# Fitting a helical minibinder to the surface of a carbonic anhydrase

The site on this target, a family 3 carbonic anhydrase from Anaerovibrio, poses a mixed chemical problem. Prolines and a leucine offer nonpolar surface, but lysines and glutamates lie close by. A binder has to cover the greasy patches while accommodating charges of both signs.

Target sequence: MGNVMTLADKKPELGKNVYVAPNAVVAGDVKIGDNSSIWFSSVVRGDINKVVIGSNSNIQDNSTIHTMWDTPTIIGNNVTIGHNVVVHCSKIHDNCLVGMGTVIMGYTEIGENCIIGANSFIPQNKKIPPNSMVYGNPAKLIRPLTEEEISALKESADAYRDIAKMYQENLKDI

Starting binder, a 75-residue minibinder: SEEERMYREAFEDMTLDELAGYARAAREIVRRDLARFLADPDPSPEATRALARALAMYRLVMRVLRESYDRLQRQ

Modelled complex:
């Protein structure tokens, strides 16, 4: 199990079948729903406000989930946060995919069923409507998603749940 | 609706070029969903909902695009 740490009176609360990679850090006021996973070198830190991650969501390698003083960070169900992503005081609704290398600034809201393209920058206070393809720096609303794309988002989250189970059961030091 | 309000706010923050590009993409989705719907003699409820959603989106973005153009005409 990775580094799941209490900060004073604030203890992380993890659901069933949550995988936390050995060098990941989950600290403080953090809630993580069932079947979610926190991958290598990622940090989820609920110190100055809380972090909530729903069920069947994955926070991939080297990603940072943090907050601001006055607003929590909330990540919904079936959300994929790609490698090397920064999520900072945002509400990300269900069934989203955040492409690797993206930075999401504070007071943002991402509607359900969205794809944020790799290496995007979401400016502070931005609100993205549901079912959207968004990318760029600064990120722009590009087009609606197709039904095929929306279906694929859930499949991606499910695949990561299965991969996390494999790691939880089979990963060993030499 | 609240969802429609969110879209409208996002569209109003876009340039005319960006909004026109979005509208073209939305129209293409309507074209594909309509063609698929018409080719199937017994369309599923999912296919019907997909077409309805695509049409609603296209109508909304075109309304905003028209409104934006009208504001430019008053300058």
């Amino acid at each position: 199990m990775g580094n799941v740490m209490t900060l004073a009176d604030k203890k992380p609360e993890l659901g069933k079948n949550v995988y936390v990679a050995p060098n990941a850090v989950v600290a403080g006021d953090v809630k993580i729903g069932d079947n979610s996973s926190i991958w290598f070198s990622s940090v989820v830190r609920g110190d100055i406000n809380k972090v909530v991650i729903g069920s069947n969501s994955n926070i991939q390698d080297n990603s940072t989930i943090h907050t601001m003083w006055d607003t929590p960070t909330i990540i919904g169900n079936n959300v994929t946060i790609g490698h090397n992503v920064v999520v900072h005081c945002s509400k990300i609704h269900d069934n989203c995919l955040v492409g690797m290398g993206t930075v999401i600034m504070g007071y943002t809201e991402i509607g359900e069923n969205c794809i944020i393209g790799a290496n995007s920058f979401i400016p502070q206070n931005k609100k993205i409507p549901p079912n959207s393809m968004v990318y760029g720096n600064p990120a722009k609303l590009i087009r609606p998603l197709t039904e095929e794309e929306i279906s694929a988002l859930k499949e991606s989250a499910d695949a990561y749940r299965d991969i996390a189970k494999m790691y939880q059961e089979n990963l060993k030091d030499i | 609706s609240e969802e429609e309000r969110m879209y409208r706010e996002a569209f109003e923050d876009m340039t005319l070029d960006e909004l026109a590009g979005y509208a073209r993409a939305a129209r293409e989705i309507v074209r594909r969903d309509l063609a698929r719907f018409l080719a199937d003699p017994d369309p599923s409820p999912e296919a019907t909902r997909a077409l309805a959603r695509a049409l609603a989106m296209y109508r909304l973005v075109m309304r905003v695009l028209r409104e934006s153009y009208d504001r430019l005409q008053r300058q």

Binder helix 1 lies over the target loop bearing Pro129 and Pro130. Helix 2 follows the target strand from Lys140 to Pro144, and helices 2 and 3 reach the acidic pair Glu147 and Glu148. All mutations are in the binder, and residues numbered above 75 belong to the target.

Structures and outcomes alike are computed, with each effect inferred by comparing predicted interfaces, and none is measured. Each trial is built on, and compared with, the best design so far, which I call the working design.

## Helix 1 and the proline loop

Trial 1 combines Tyr7Phe and Arg53Gln, and its predicted affinity is lower than that of the starting binder. Phe7 still rests on target Pro129 and Pro130, but without a hydroxyl it loses the hydrogen bond to the Pro130 backbone. In helix 3, neutral Gln53 only grazes target Glu147, where arginine made a salt bridge. Either loss could be responsible.

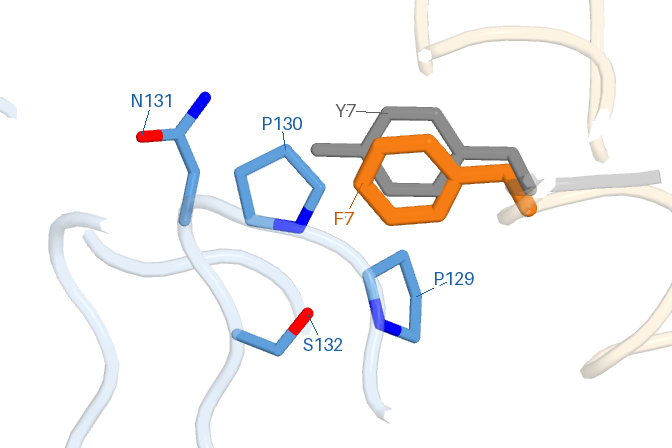
Tyr7Phe beside target Pro129, Pro130, Asn131 and Ser132, with the old side chain gray, the new one orange and target residues blue. The close-ups each come from a single predicted structure, whose polar contacts are dashed; some don't hold up in repeat predictions, and the text doesn't count them.

In trial 2, Met6Trp, Ile29Leu and Ala50Asp leave the modelled hold on the target looser. The binder adopts a different pose: position 6 leaves the proline pair for target Ile128, Lys140 and Leu141, while position 29 moves from Pro144 and Thr146 to Pro130. Position 50 loses its contact with Glu147, perhaps because the two carboxylates repel.

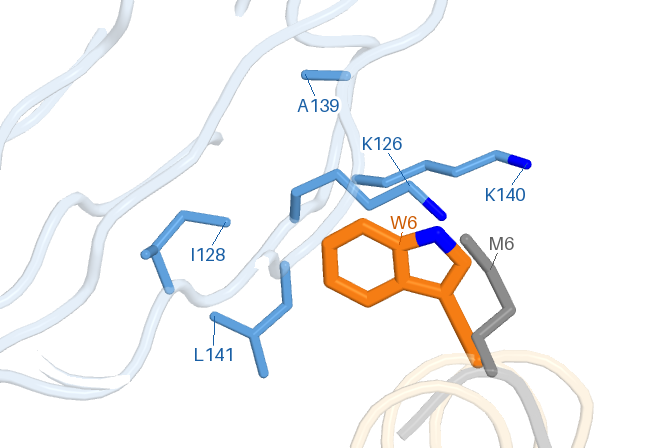
Met6Trp near target Ile128, Lys140 and Leu141, with the old binder laid onto the new pose.

Trial 3 pairs Met6Trp and Ile29Leu with Met57Ile, and this binder is expected to bind more avidly than the starting one. Trp6 keeps the proline contacts and spreads onto target Glu109, Gly111 and Ile128. Leu29 sits on Pro144 and Thr146 as isoleucine did, and Ile57, like methionine, just brushes Pro144. The broad indole is the likeliest source of the gain, although it is not tested alone. All three mutations enter the working design.

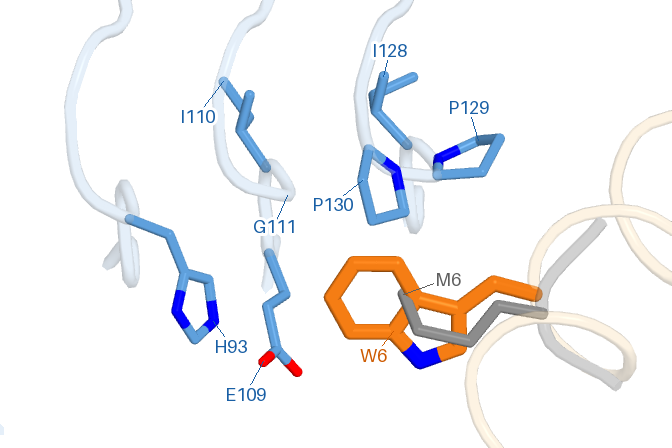
Met6Trp among target Glu109, Gly111, Ile128, Pro129 and Pro130.

Trial 4, with Trp6Phe, Tyr7Met and Ala25Ile, has much lower predicted affinity than the new working design. The pose changes, taking Phe6 to target Lys126, Ile128 and Leu141. Met7 retains Pro129 but loses Pro130 and the hydrogen bond, and position 25 in helix 2 moves from Arg143 to Asn131. The original pair of aromatics may help hold the binder in register.

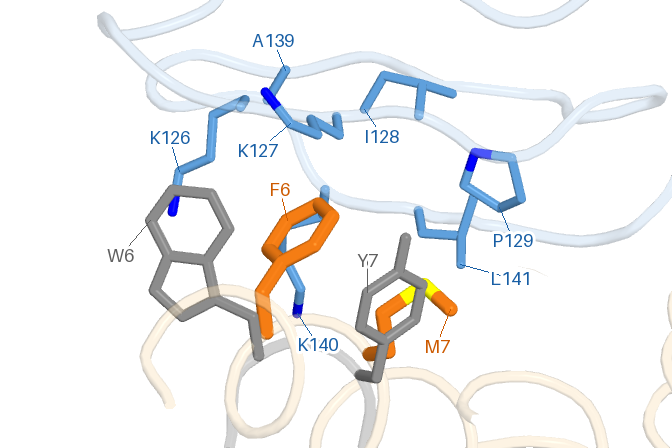
Trp6Phe and Tyr7Met near target Lys126, Ile128, Pro129 and Leu141, with the old binder laid onto the new pose.

## The charged margins and the aromatic contacts

In trial 5, Arg32Glu, Tyr69Met and Asp70Arg leave the computed hold about as it was. In the working design, Arg32 of helix 2 lies against target Thr146 and pairs with Glu148. Glu32 gives up that salt bridge and scarcely reaches Thr146, while positions 69 and 70 stay clear of the target. The ion pair seems dispensable, as exposed ones often are, but the mutations are not kept.

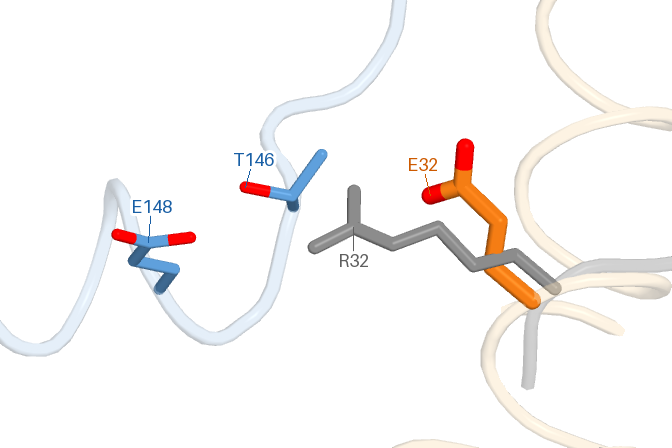
Arg32Glu beside target Thr146 and Glu148.

With Tyr7Ile and Arg53Lys, the trial 6 binder is predicted to bind far less avidly. Ile7 keeps only target Pro129, losing both the packing and the hydrogen bond at Pro130. Lys53 preserves the positive charge, yet merely skims Asn131 and Glu147. Arginine's longer reach and forked guanidinium may matter, but since the same two positions change as in trial 1, their effects remain entangled.

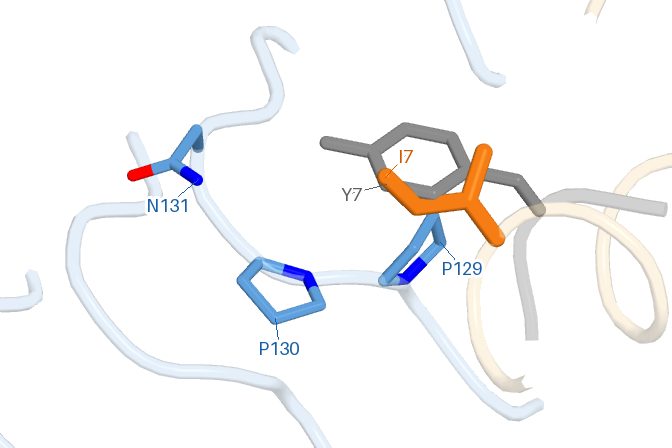
Tyr7Ile beside target Pro129, Pro130 and Asn131.

Trial 7 introduces Asp13Val, Tyr22Phe and Ala50Lys, and predicted affinity falls sharply. Val13 cannot make aspartate's salt bridge to target Lys126. Phe22 keeps the tyrosine's contacts from Leu141 to Pro144, and Lys50 lies against Glu147 without forming an ion pair. Elsewhere, binder Tyr7 slips off Pro130 and hydrogen bonds to Ser132 and the Asn131 backbone, while binder Glu3 also bonds to Asn131. These new bonds apparently fail to make up for what is lost.

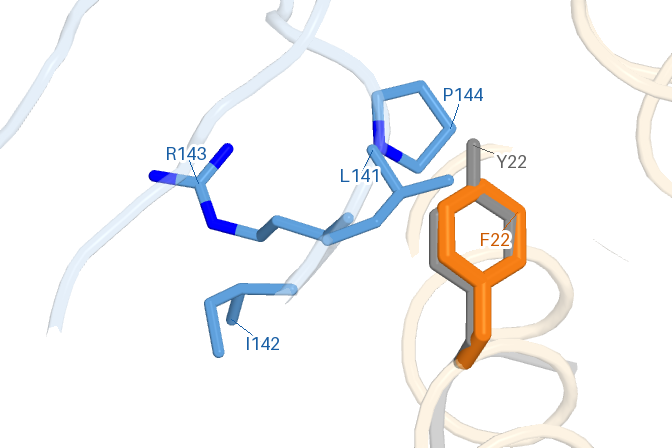
Tyr22Phe against target Leu141, Ile142, Arg143 and Pro144.

In trial 8, Glu3Ala, Tyr7Asn and Asp13Glu loosen the modelled hold. The binder settles into another pose, with position 3 moving from target Pro130 to Lys126 and Lys127. Asn7 touches Pro129 and hydrogen bonds to the Lys127 backbone, and Glu13 finds no stable partner. A small polar side chain at position 7 can supply a hydrogen bond, but it has no ring to lay across the prolines.

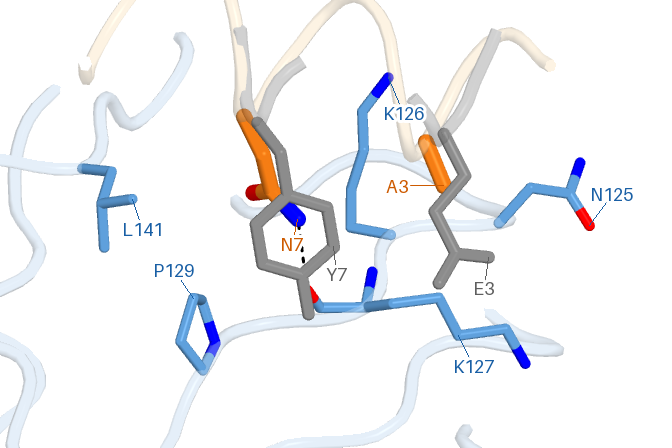
Tyr7Asn and Glu3Ala near target Lys126, Lys127 and Pro129, with the old binder laid onto the new pose.

The binder of trial 9, carrying Trp6Arg, Ala20Leu and Glu28Gln, is expected to bind much less avidly. Arg6 gains a salt bridge to target Glu109 and keeps Pro129, but lets go of Gly111, Ile128 and Pro130. Positions 20 and 28 make no lasting target contact before or after. The simplest reading is that an ion pair is a poor exchange for the surface that tryptophan covers.

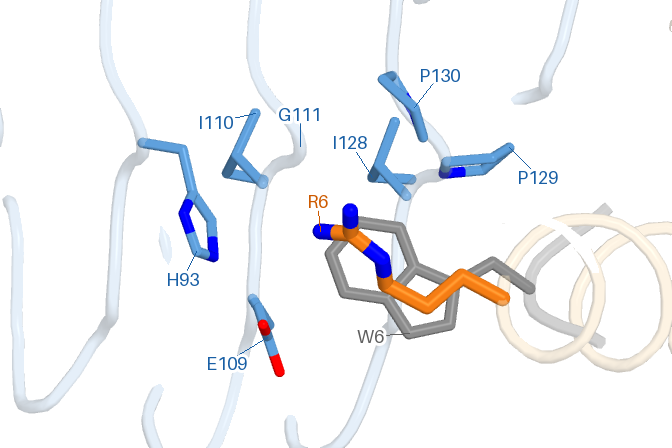
Trp6Arg among target Glu109, Gly111, Ile128, Pro129 and Pro130.

Trial 10, Phe11Leu with Arg32Gln, has lower predicted affinity. In helix 1, the smaller Leu11 hardly reaches target Leu141, which the phenyl ring covered. Gln32 loses the bridge to Glu148 and most of its contact with Thr146, although binder Glu3 gains a hydrogen bond to Asn131 and Ile57 settles onto Pro144. Because trial 5 tolerates the loss of Arg32, I suspect the missing ring.

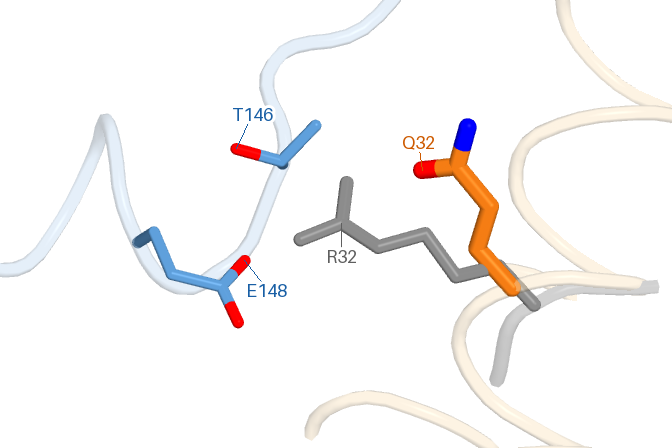
Arg32Gln beside target Thr146 and Glu148.

## Helices 2 and 3 around the target strand

In trial 11, Val30Phe and Ile57Arg leave the computed hold far looser. The model cannot place this binder with confidence, so there are no new contacts to interpret. Val30 had no regular target contact, and Ile57 sat at the edge of target Pro144. A bulky ring or a long charged side chain might disturb packing between the binder's helices, but that is conjecture.

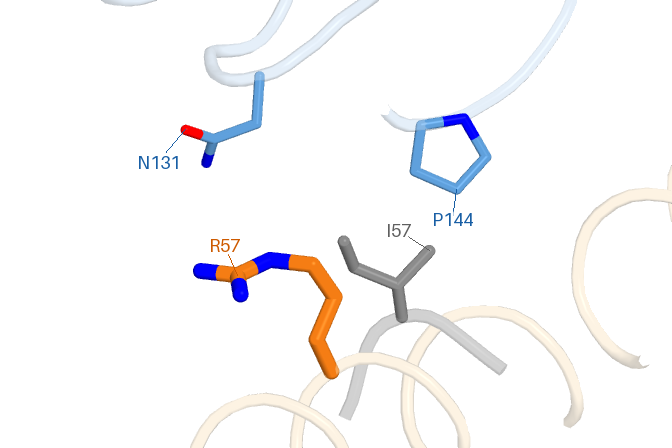
Ile57Arg near target Asn131 and Pro144, with the variant laid onto the earlier design's pose.

Trial 12 makes Glu46Ala, Thr48Val and Val64Ile, all in helix 3, and this binder is predicted to bind less avidly. None of these positions touches the target consistently, before or after. Binder Ile57 gains contact with Pro144 while Tyr7 loses its packing on Pro130. That suggests a small shift in seating, but the local contacts do not explain the result.

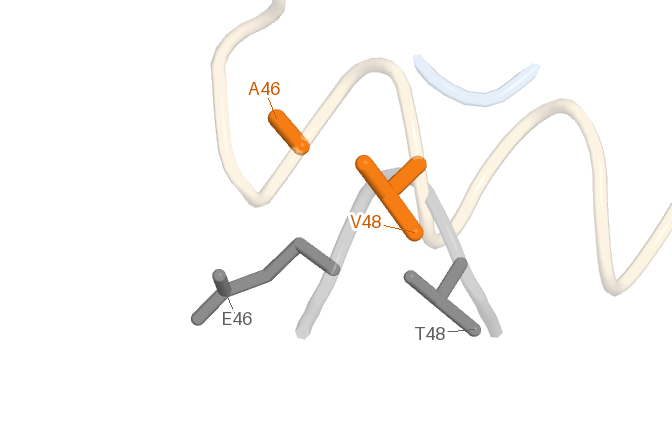
Glu46Ala and Thr48Val, with no target residue close enough to be drawn.

Trial 13 combines Ala26Leu and Arg32Tyr, and its predicted affinity is much lower. Again no reliable pose emerges. In the working design, Ala26 sits directly against target Pro144, where a leucine may simply not fit. Tyrosine also removes the charge that paired with Glu148, but trial 5 suggests that this loss alone would not account for such a drop.

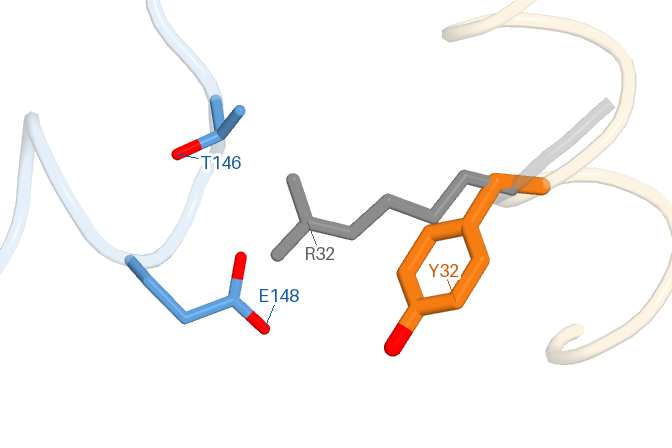
Arg32Tyr beside target Thr146 and Glu148.

## The lysines and glutamates at the rim

In trial 14, Glu18Asp and Arg32Glu tighten the modelled hold. In the working design, Glu18 of helix 2 rests on target Lys140 without the salt bridge it had at the start. The shorter Asp18 makes both contacts, presumably by placing its carboxylate better. Glu32 has no settled target contact, and binder Trp6 extends onto Lys127. Since Arg32Glu was part of a neutral trial earlier, Asp18 is the more plausible contributor, though it is not isolated. Both mutations join the working design.

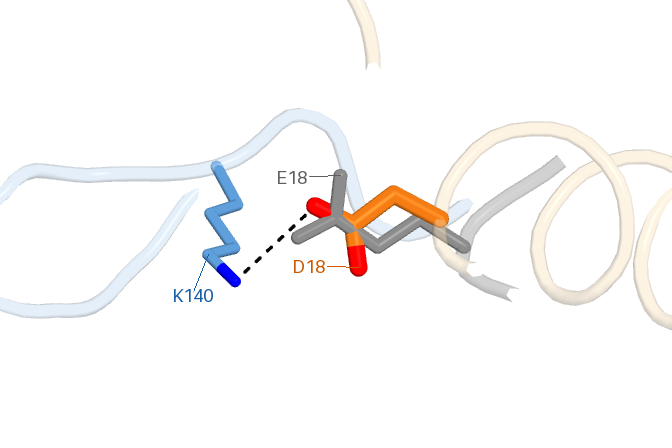
Glu18Asp beside target Lys140.

With Asp13Glu and Glu46Lys, the trial 15 binder is expected to bind about as avidly as the updated working design. Glu13 loses the salt bridge to target Lys126 and makes only glancing contact. At position 46, which now lies near target Glu147, lysine removes a pairing of like charges and hydrogen bonds to Ser151. A loss and a gain may cancel, or both may be small. Neither mutation is retained.

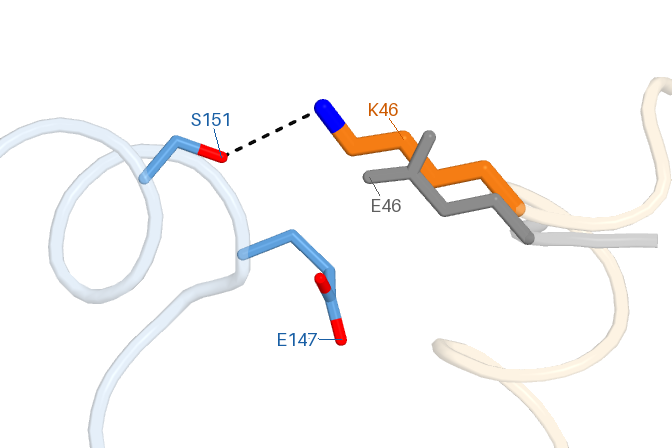
Glu46Lys near target Glu147 and Ser151.

Trial 16 reverts three positions, with Trp6Met, Asp18Glu and Leu29Ile, and predicted affinity drops steeply. Met6 touches target Glu109, Lys127 and Pro129 but leaves Ile110, Gly111, Ile128 and Pro130 uncovered. Glu18 loses the salt bridge and barely meets Lys140, while Ile29 keeps Pro144 and Thr146. The contacts therefore point to positions 6 and 18, without apportioning the loss.

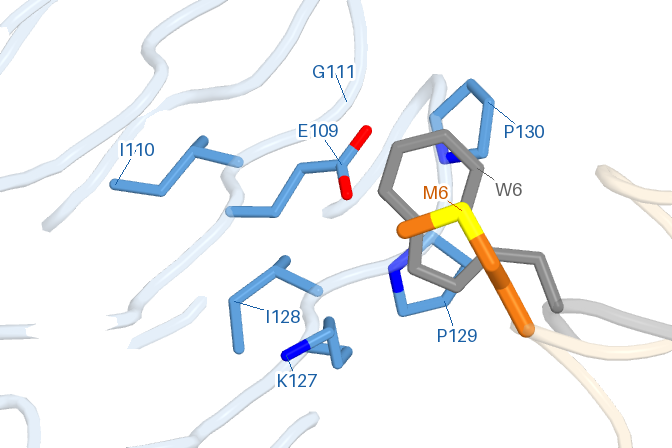
Trp6Met beside target Glu109 to Gly111 and Lys127 to Pro130.

In trial 17, Glu9Leu, Asp13Gly and Ala50Asp leave the computed hold much looser. Leu9 loses a marginal contact with target Lys127. Gly13 gives up the bridge to Lys126, and glycine may also destabilize helix 1. Asp50 presses a negative charge against target Glu147, while binder Ala26 comes away from Pro144. Repulsion is a reasonable suspect, as in trial 2, but it is not the only one.

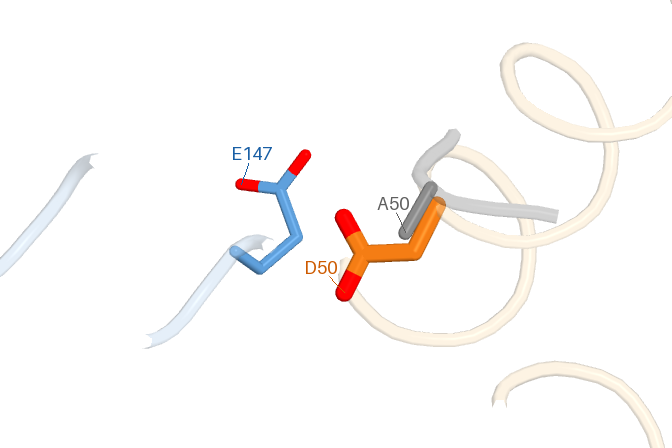
Ala50Asp beside target Glu147.

Trial 18 brings Arg63Glu and Gln73Leu into helix 3, and this binder is predicted to bind about as avidly as the working design. Neither position engages the target with either side chain, which fits the result. Binder Tyr7 picks up a hydrogen bond to Asn131 without evident benefit, and the working design stays unchanged.

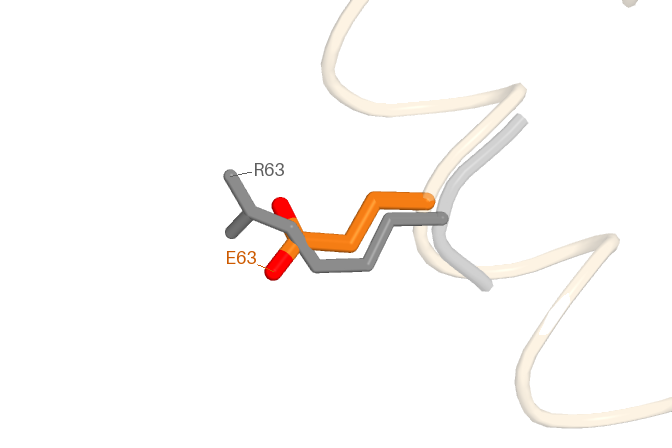
Arg63Glu, with no target residue close enough to be drawn.

## The interface as a whole

The best design is that of trial 14, which carries Met6Trp, Glu18Asp, Ile29Leu, Arg32Glu and Met57Ile. Its interface is modelled with confidence, and its predicted binding is far stronger than that of the starting binder.

Final sequence: SEEERWYREAFEDMTLDDLAGYARAARELVREDLARFLADPDPSPEATRALARALAIYRLVMRVLRESYDRLQRQ

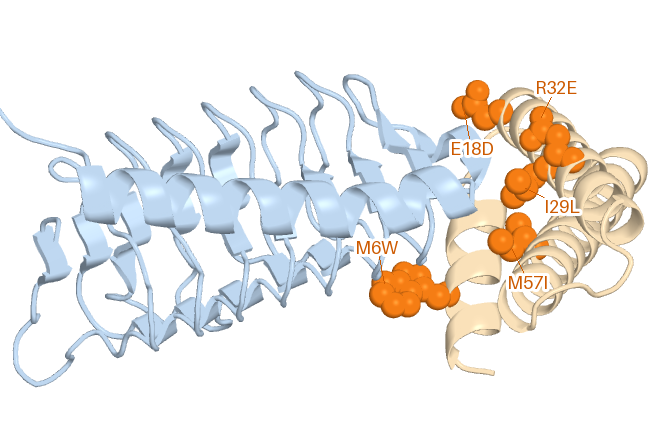
The whole final complex, with the target pale blue, the binder pale orange and side chains that differ from the start as orange spheres.

Because mutations always come in groups, the preferences at individual positions are inferences. The predictions favor large aromatics on helix 1: tryptophan at 6, spanning target Glu109 to Gly111 and Lys127 to Pro130, and tyrosine at 7, covering the prolines and bonding to the Pro130 backbone. Every variant that replaces either one fares worse.

Along the target strand, the favored arrangement has binder Phe11 and Met14 on Leu141, and Tyr22 lying from Leu141 to Pro144. Around Pro144, it has a small residue at 26 and aliphatic ones at 29 and 57.

At the rim, the predictions favor aspartate at 18 for target Lys140 and arginine at 53 for Glu147. Aspartate at 13 suits Lys126, though its salt bridge can be lost without a net penalty when position 46 also changes, and position 32 need not pair with Glu148. They argue against charge at 50, especially an acid facing Glu147, against added bulk at 26, 30 or 57, and against trading aromatic cover on the proline loop for an isolated polar contact.